A tyrosine lay amid the largely hydrophobic, helical site on the target, the aryl-sulfate sulfotransferase of Undibacter mobilis (the sequence used may be a single domain). Two helices of a 91-residue minibinder met over its ring. Every structure and every change in binding described here came from computational prediction, with nothing measured at the bench.

Target sequence: MNSAITKRSVLINGHKTSISLEDMFWHALKDIAAVQRVSATALLVQINQTRGATNLSSAVRQFVMAYYINLVSDLRKSLTPGARAA

Starting design: SKERARIRKKISELTSALIAIHDSEKVEELEKKFWKAVEKLSDEEALKYMEKWLKLIMAFVMAPPEEKEEAEEAIEKLVEEIEEEAKKAAN

Predicted structure:
């Protein structure tokens, strides 16, 4: 098992908040931020604003997974003329 | 094809991490079978199954304890389906 979880301190709205996240999820978050041309911190602020009661680490995992679900859906549609999202 | 390989690798890393957190030996074995079968499919079919896979892994991760077995069964059913498709593609 090579899924290392790293505890990281991030600054959100002037407060240091702790996030425990697998390195591959952290790197995926940075990749998404780069694609969207924002900083990883800006993306975390956005995720934090919408997470409600969900802890920040779980909210980040859900955000990353939703991003890749949409990416795969878009790629599939580009290969299948006339296909529509349900 | 390089873009597909990069996306596939990233998705595999993310789903393996989620499965490991939930300590499901059954789903770990199903993931190995899934990726082996995906390698044998056309790009179009592979993307179709990858989308279903991601959605089912998310459902498994988010399922409450009393629904975990049902979520695992859905994953198993998908893997059986893709393995049959991979067998057809090999012929």
């Amino acid at each position: 098992m090579n899924s290392a979880i790293t505890k990281r301190s991030v600054l959100i709205n002037g407060h240091k908040t702790s996030i425990s996240l697998e390195d591959m999820f952290w790197h995926a978050l940075k990749d998404i931020a780069a694609v969207q041309r924002v900083s990883a911190t800006a993306l975390l602020v956005q995720i934090n604003q919408t997470r409600g009661a969900t802890n920040l680490s779980s909210a980040v995992r859900q955000f990353v997974m939703a991003y890749y679900i949409n990416l795969v859906s878009d790629l599939r549609k580009s290969l299948t003329p006339g296909a529509r999202a349900a | 094809s390089k873009e597909r390989a990069r996306i596939r690798k990233k998705i595999s890393e993310l789903t393996s991490a989620l499965i490991a957190i939930h300590d499901s030996e059954k789903v770990e074995e199903l993931e190995k079978k899934f990726w082996k079968a995906v390698e044998k499919l056309s790009d179009e079919e592979a993307l179709k199954y990858m989308e279903k896979w991601l959605k089912l892994i998310m459902a498994f991760v988010m399922a409450p304890p009393e629904e975990k077995e049902e979520a695992e069964e859905a994953i198993e059913k998908l893997v059986e389906e893709i393995e049959e498709e991979a067998k057809k593609a090999a012929n």

The tyrosine was the target's Y68, touched by K10, I11 and L14 from binder helix 1 and by L54 from helix 3. Helix 1 also covered target M24 and F25 and formed a salt bridge from K10 to target D31. Helix 3 ran along the target from Q62 to R76. The best design at each stage served as the working design for the next trial.

Trial 1 combined L54→V and M58→I, and the variant scored far below the starting design. In helix 3, L54 had rested against target Y68 and I69, whereas valine touched M65 and I69. M58 had reached target Q62 and M65, but isoleucine kept only M65. Binder M50 also lost target V72. Both new side chains branch at the beta carbon, have less reach and suit a helix less well, which may have loosened this stretch. Their separate effects were unknown, and neither was kept.

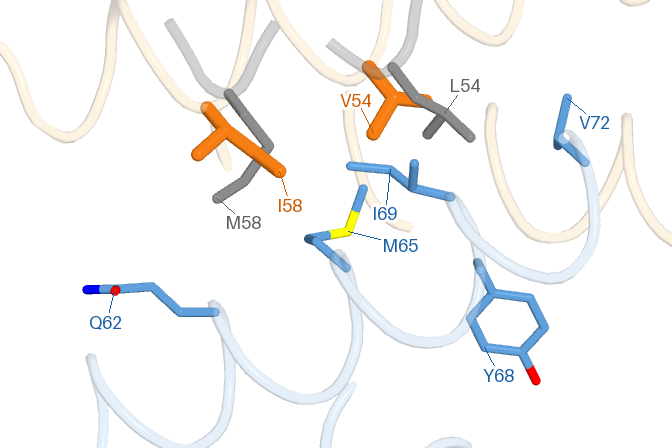
L54→V and M58→I beside target Q62, M65, Y68, I69 and V72, with old side chains in gray, new ones in orange and target residues in blue. Only one of the repeated predictions is pictured each time, with dashes for its possible hydrogen bonds; the text counts only contacts that most of the models share.

Trial 2 paired E3→Q with L14→F and gave a poorer predicted binder. Binder position 3 went from no steady contact to grazing target L75. L14 had sat among target M24, F25, V64 and Y68, and phenylalanine added A28 and M65 to these. Elsewhere, target V72 gained binder I11 and lost M50. The ring may have crowded the hydrophobic patch despite touching more of it, though the glutamine could have contributed. Both substitutions were dropped.

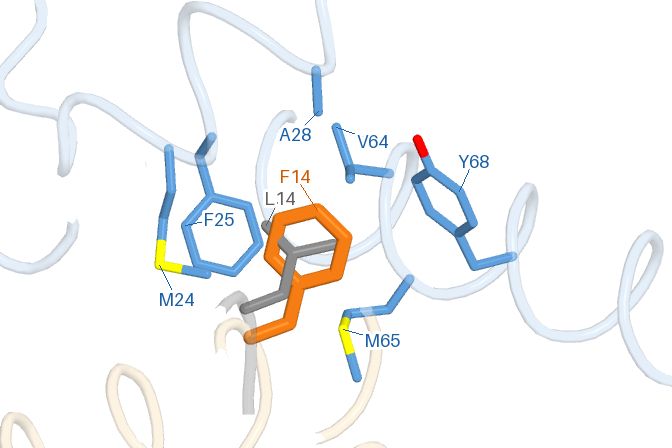
L14→F among target M24, F25, A28, V64, M65 and Y68.

In trial 3, A20→K scored level with the working design. The alanine in helix 1 had no consistent partner, and lysine only brushed target S3. A flexible charged side chain at this margin probably remained mostly in solvent. Alanine stayed.

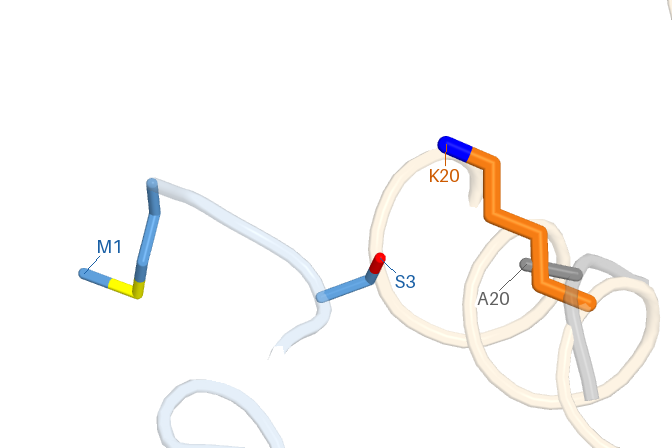
A20→K near target M1 and S3.

Trial 4 introduced L47→Y, which scored above the working design. The leucine in helix 3 had contacted target V72, L75 and R76; tyrosine lay against L75 and R76 and extended to L79. Binder E44 came against target R76, while E51 lost its salt bridge to that arginine. A broad ring plausibly suited this end of the site, where it could cover leucines and the arginine's aliphatic stem while its hydroxyl stayed hydrated. Y47 joined the working design.

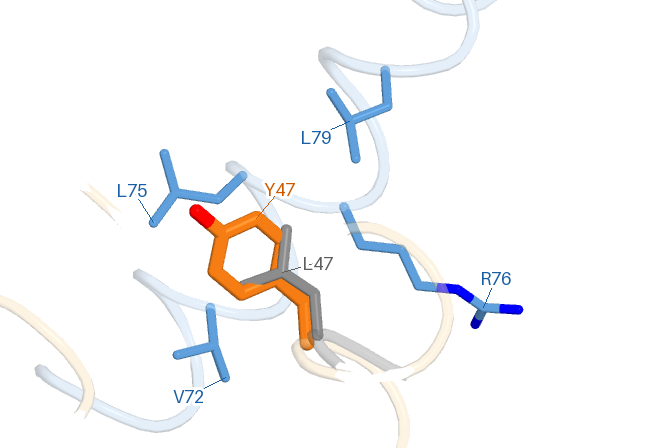
L47→Y alongside target V72, L75, R76 and L79.

E51→G, in trial 5, left predicted binding essentially unchanged. In the working design this helix 3 glutamate leaned on target V72, and glycine made only glancing contact with I69 and V72. Removing the whole side chain at no clear cost suggested that it contributed little, even allowing for glycine's tendency to destabilize helices. The substitution was not adopted.

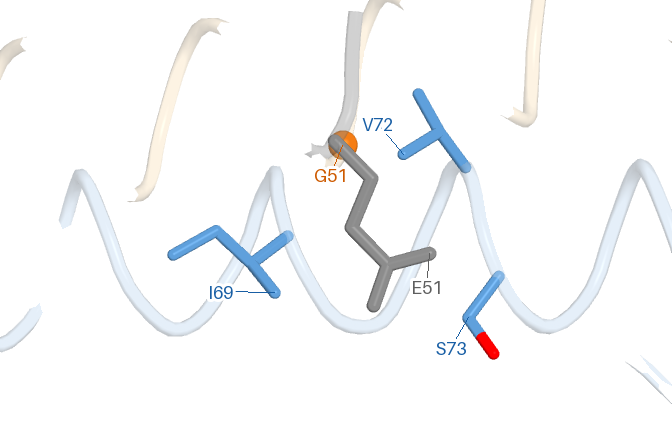
E51→G near target I69, V72 and S73.

Trial 6 tested L14→A, and the result was about even with the working design. Alanine retained target F25 and Y68 but gave up M24 and V64. Other contacts shifted: binder L18 and I21 reached target R61 and binder I57 reached M65, while binder E13, I21 and E44 lost target M24, I5 and R76, respectively. The new contacts may have compensated for the smaller side chain. Position 14 apparently did not need to fill the patch, but leucine was retained.

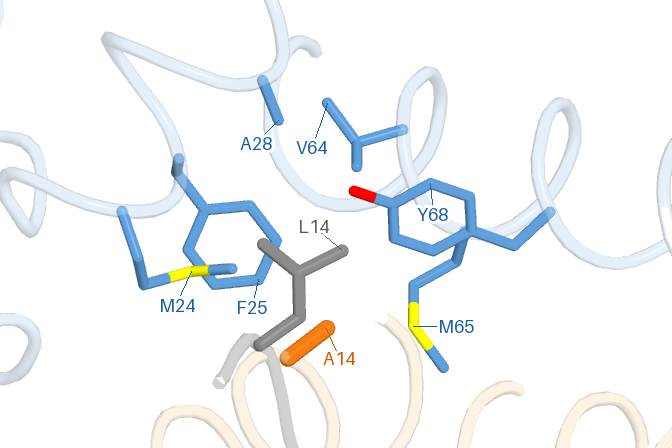
L14→A facing target M24, F25, A28, V64, M65 and Y68.

With E51→A in trial 7, the design again scored neither above nor below the working design. The glutamate's contact with target V72 gave way to faint touches on I69, V72 and S73. Alanine favors helices much more than glycine does, so their similar outcomes suggested that neither helical preference nor charge was decisive here. E51 remained.

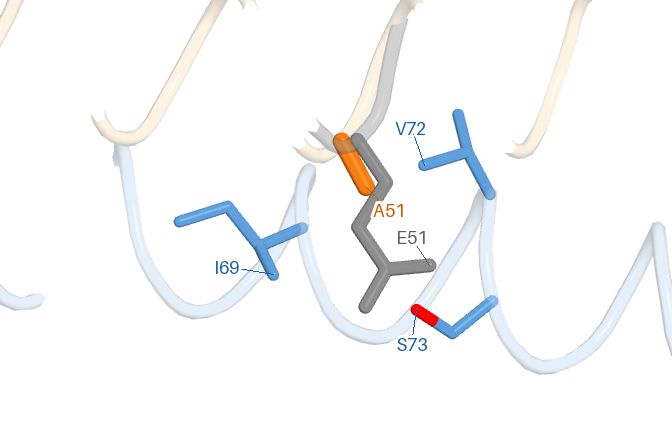
E51→A near target I69, V72 and S73.

Trial 8, L18→F, produced a poorer predicted binder. The leucine in helix 1 had nestled against target F25 and M65. Phenylalanine held both and added R61, but binder I21 lost target I5 and binder M50 lost V72. Losses on both helices suggested that the rigid ring had nudged the binder out of its earlier fit. Leucine was kept.

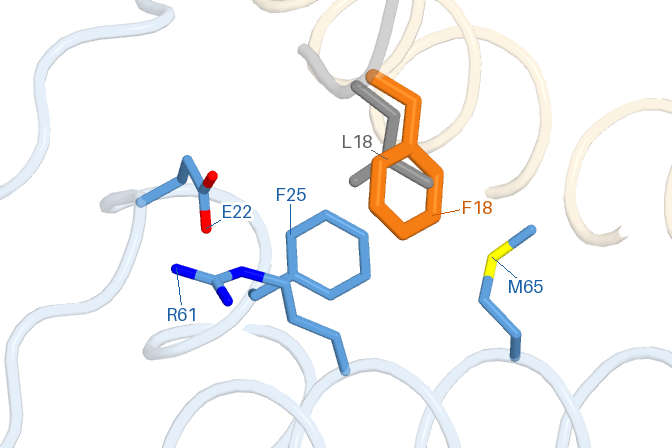
L18→F among target E22, F25, R61 and M65.

In trial 9, I21→R made the design a better predicted binder. Like isoleucine, arginine touched target I5 and E22 from the end of helix 1. It also brought its positive charge close to target R61, and binder E13 lost target M24, so the contacts did not readily explain the gain. One possibility was that a long side chain with a cationic tip suited the acidic E22 while preserving nonpolar contact through its stem. R21 was carried forward.

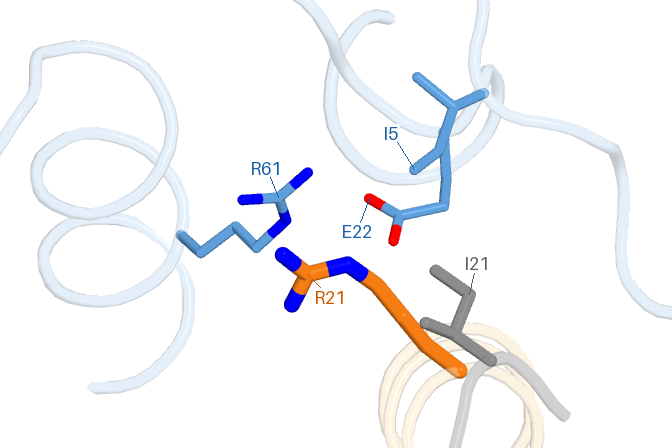
I21→R beside target I5, E22 and R61.

Trial 10 joined A20→G with R21→L, and the pair scored below the working design. Binder position 20 had no steady contact before or after. Leucine at 21 removed the like-charge approach to target R61 but only skimmed I5 and E22. Binder I7 gained target L75, and binder E51 lost V72. The decline fitted a preference for arginine over aliphatic residues at 21, although glycine could also have weakened the helix. Neither was retained.

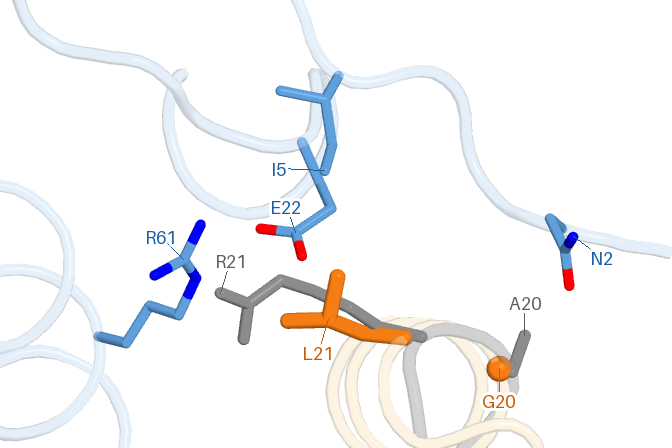
A20→G and R21→L near target N2, I5, E22 and R61.

M50→L and M62→N were made together in trial 11 and yielded a better predicted binder. Leucine at 50 contacted target V72, as methionine had. At binder position 62, simple contact with target Q62 became a hydrogen bond, a natural pairing for two amides. Binder R4, I11 and L14 picked up target L79, Y68 and A28, respectively, while binder E44 lost its contact and salt bridge with R76, and E51 lost V72. The hydrogen bond, the less flexible leucine or both could have helped. Both entered the working design.

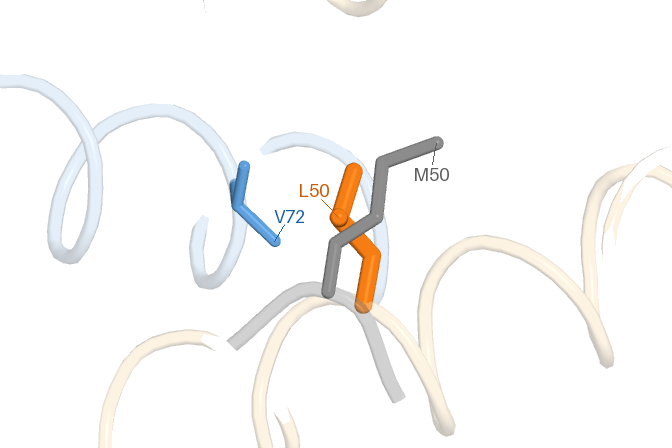
M50→L against target V72.

Trial 12 brought E13→I, with no appreciable change in predicted binding. The glutamate in helix 1 had touched target M1, and isoleucine touched M24 as well. Hydrophobic contact with methionine is chemically reasonable, but at this edge it may have buried too little surface to matter. Glutamate stayed.

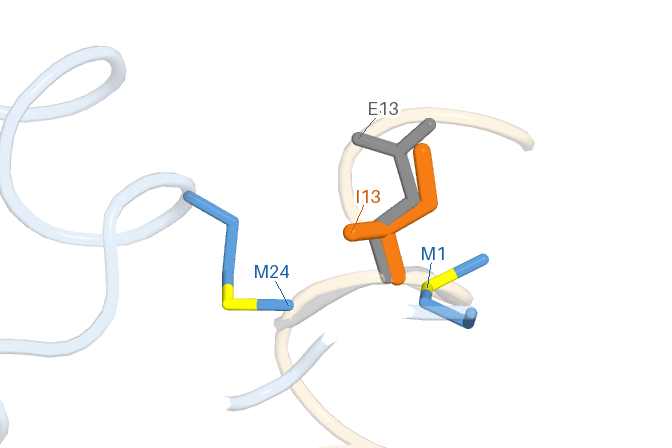
E13→I next to target M1 and M24.

In trial 13, K10→R scored on a par with the working design. Arginine preserved the lysine's salt bridge to target D31 and its contact with Y68, adding a hydrogen bond to Y68 and contact with A28. Binder E13 also regained target M24. These additions brought no clear benefit, perhaps because lysine already supplied the useful charge and aliphatic stem. K10 was retained.

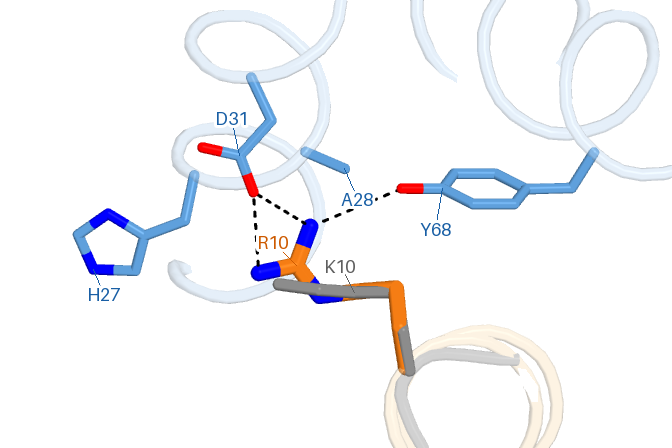
K10→R among target H27, A28, D31 and Y68.

Trial 14 combined R4→S and E44→S, and the variant was a comparable predicted binder. Serine at binder position 4 lost the arginine's contact with target L79. At 44, where glutamate had grazed target L79 and T80, serine settled against L79. Binder L54 gained target Y68 while L50 lost V72. Either these peripheral changes mattered little or they offset each other. Neither was taken forward.

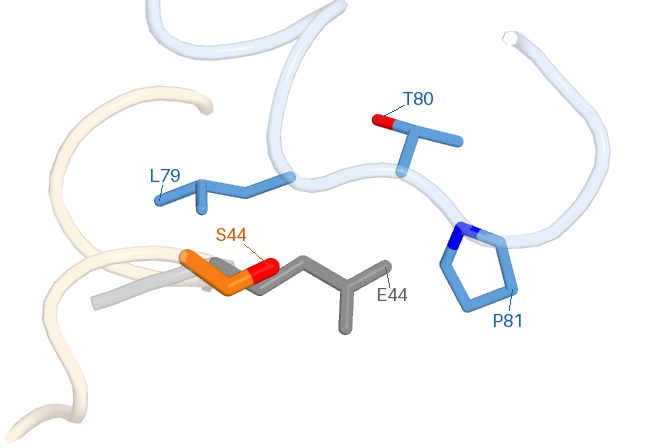
E44→S near target L79, T80 and P81.

The binder substitution E25→K, in trial 15, scored much the same as the working design. Neither side chain made steady contact with the target from this position in helix 2, which probably explained why reversing the charge had so little effect. E25 stayed.

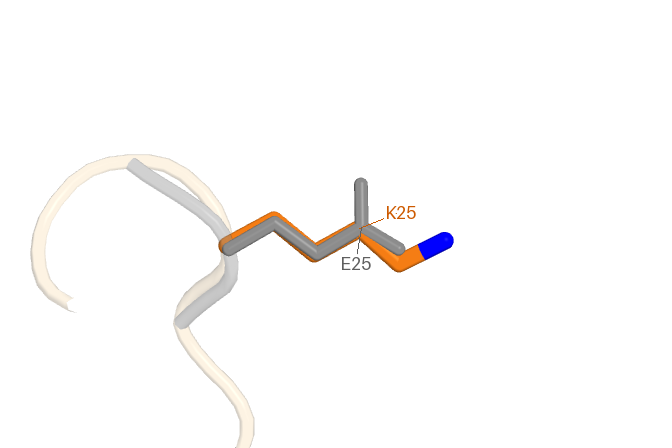
E25→K on the binder, with no target residue close enough to be drawn.

Trial 16 tried I7→T and left the predicted binding about where it had been. The isoleucine in helix 1 had rested on target L71, which the smaller, more polar threonine scarcely reached. That hydrophobic contact seemed to carry little weight. Isoleucine was kept.

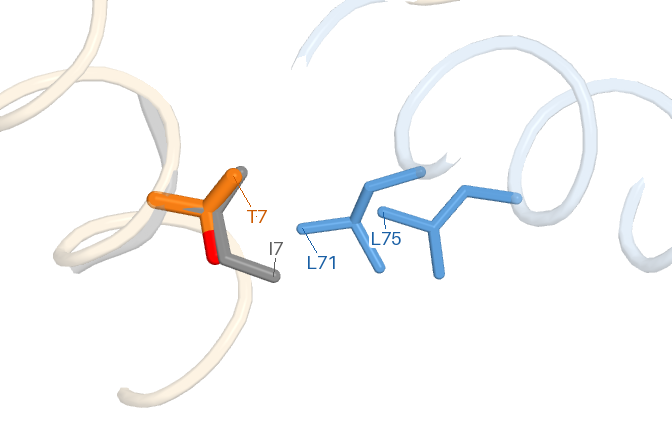
I7→T near target L71 and L75.

In trial 17, L14→W gave a far poorer predicted binder. Leucine by then touched target M24, F25, A28, V64, M65 and Y68. Tryptophan kept all but A28, while binder I11 lost target Y68 and binder I7 gained L75. The large indole may have wedged helix 1 out of position. Together with the tolerated alanine and the decline in the phenylalanine-containing variant, this pointed to an upper size limit at position 14. Leucine remained.

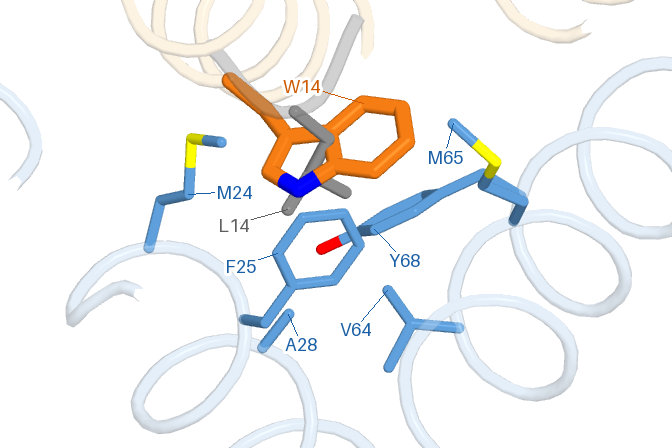
L14→W among target M24, F25, A28, V64, M65 and Y68.

The best design overall was the one from trial 11, carrying I21→R, L47→Y, M50→L and M62→N. It scored far above the starting design, and its interface was predicted with confidence. In its final model, binder R21 formed a salt bridge with target E22, while binder E51 bridged to R76 and hydrogen-bonded to S73.

Final design: SKERARIRKKISELTSALIARHDSEKVEELEKKFWKAVEKLSDEEAYKYLEKWLKLIMAFVNAPPEEKEEAEEAIEKLVEEIEEEAKKAAN

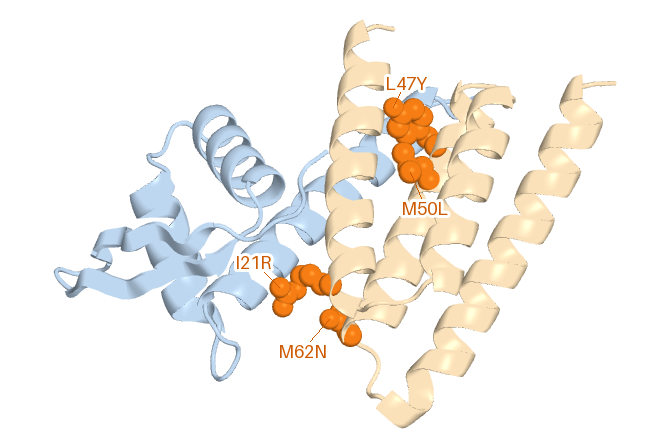
The whole final complex, with the target in pale blue, the binder in pale orange and the side chains that differ from the start as orange spheres.

For this target, the predictions favored moderately sized aliphatic side chains over the central patch of F25, M65 and Y68. Leucine suited binder positions 14 and 18, with alanine also tolerated at 14. Tryptophan at 14 and phenylalanine at 18 were substitutions to avoid, and phenylalanine at 14 was suspect. Along target M65 to V72, binder L54 and M58 were preferred as a pair to shorter, beta-branched replacements.

Toward the edges, the predictions favored tyrosine at binder position 47, against target L75, R76 and L79, and arginine at 21, beside target E22. Leucine at 50 against target V72 and asparagine at 62 opposite target Q62 were favored in combination. Either lysine or arginine served at binder position 10, facing target D31. The substitutions tried alone at binder positions 7, 13, 20, 25 and 51 made little predicted difference, and extra contacts by themselves were no assurance of a better predicted binder.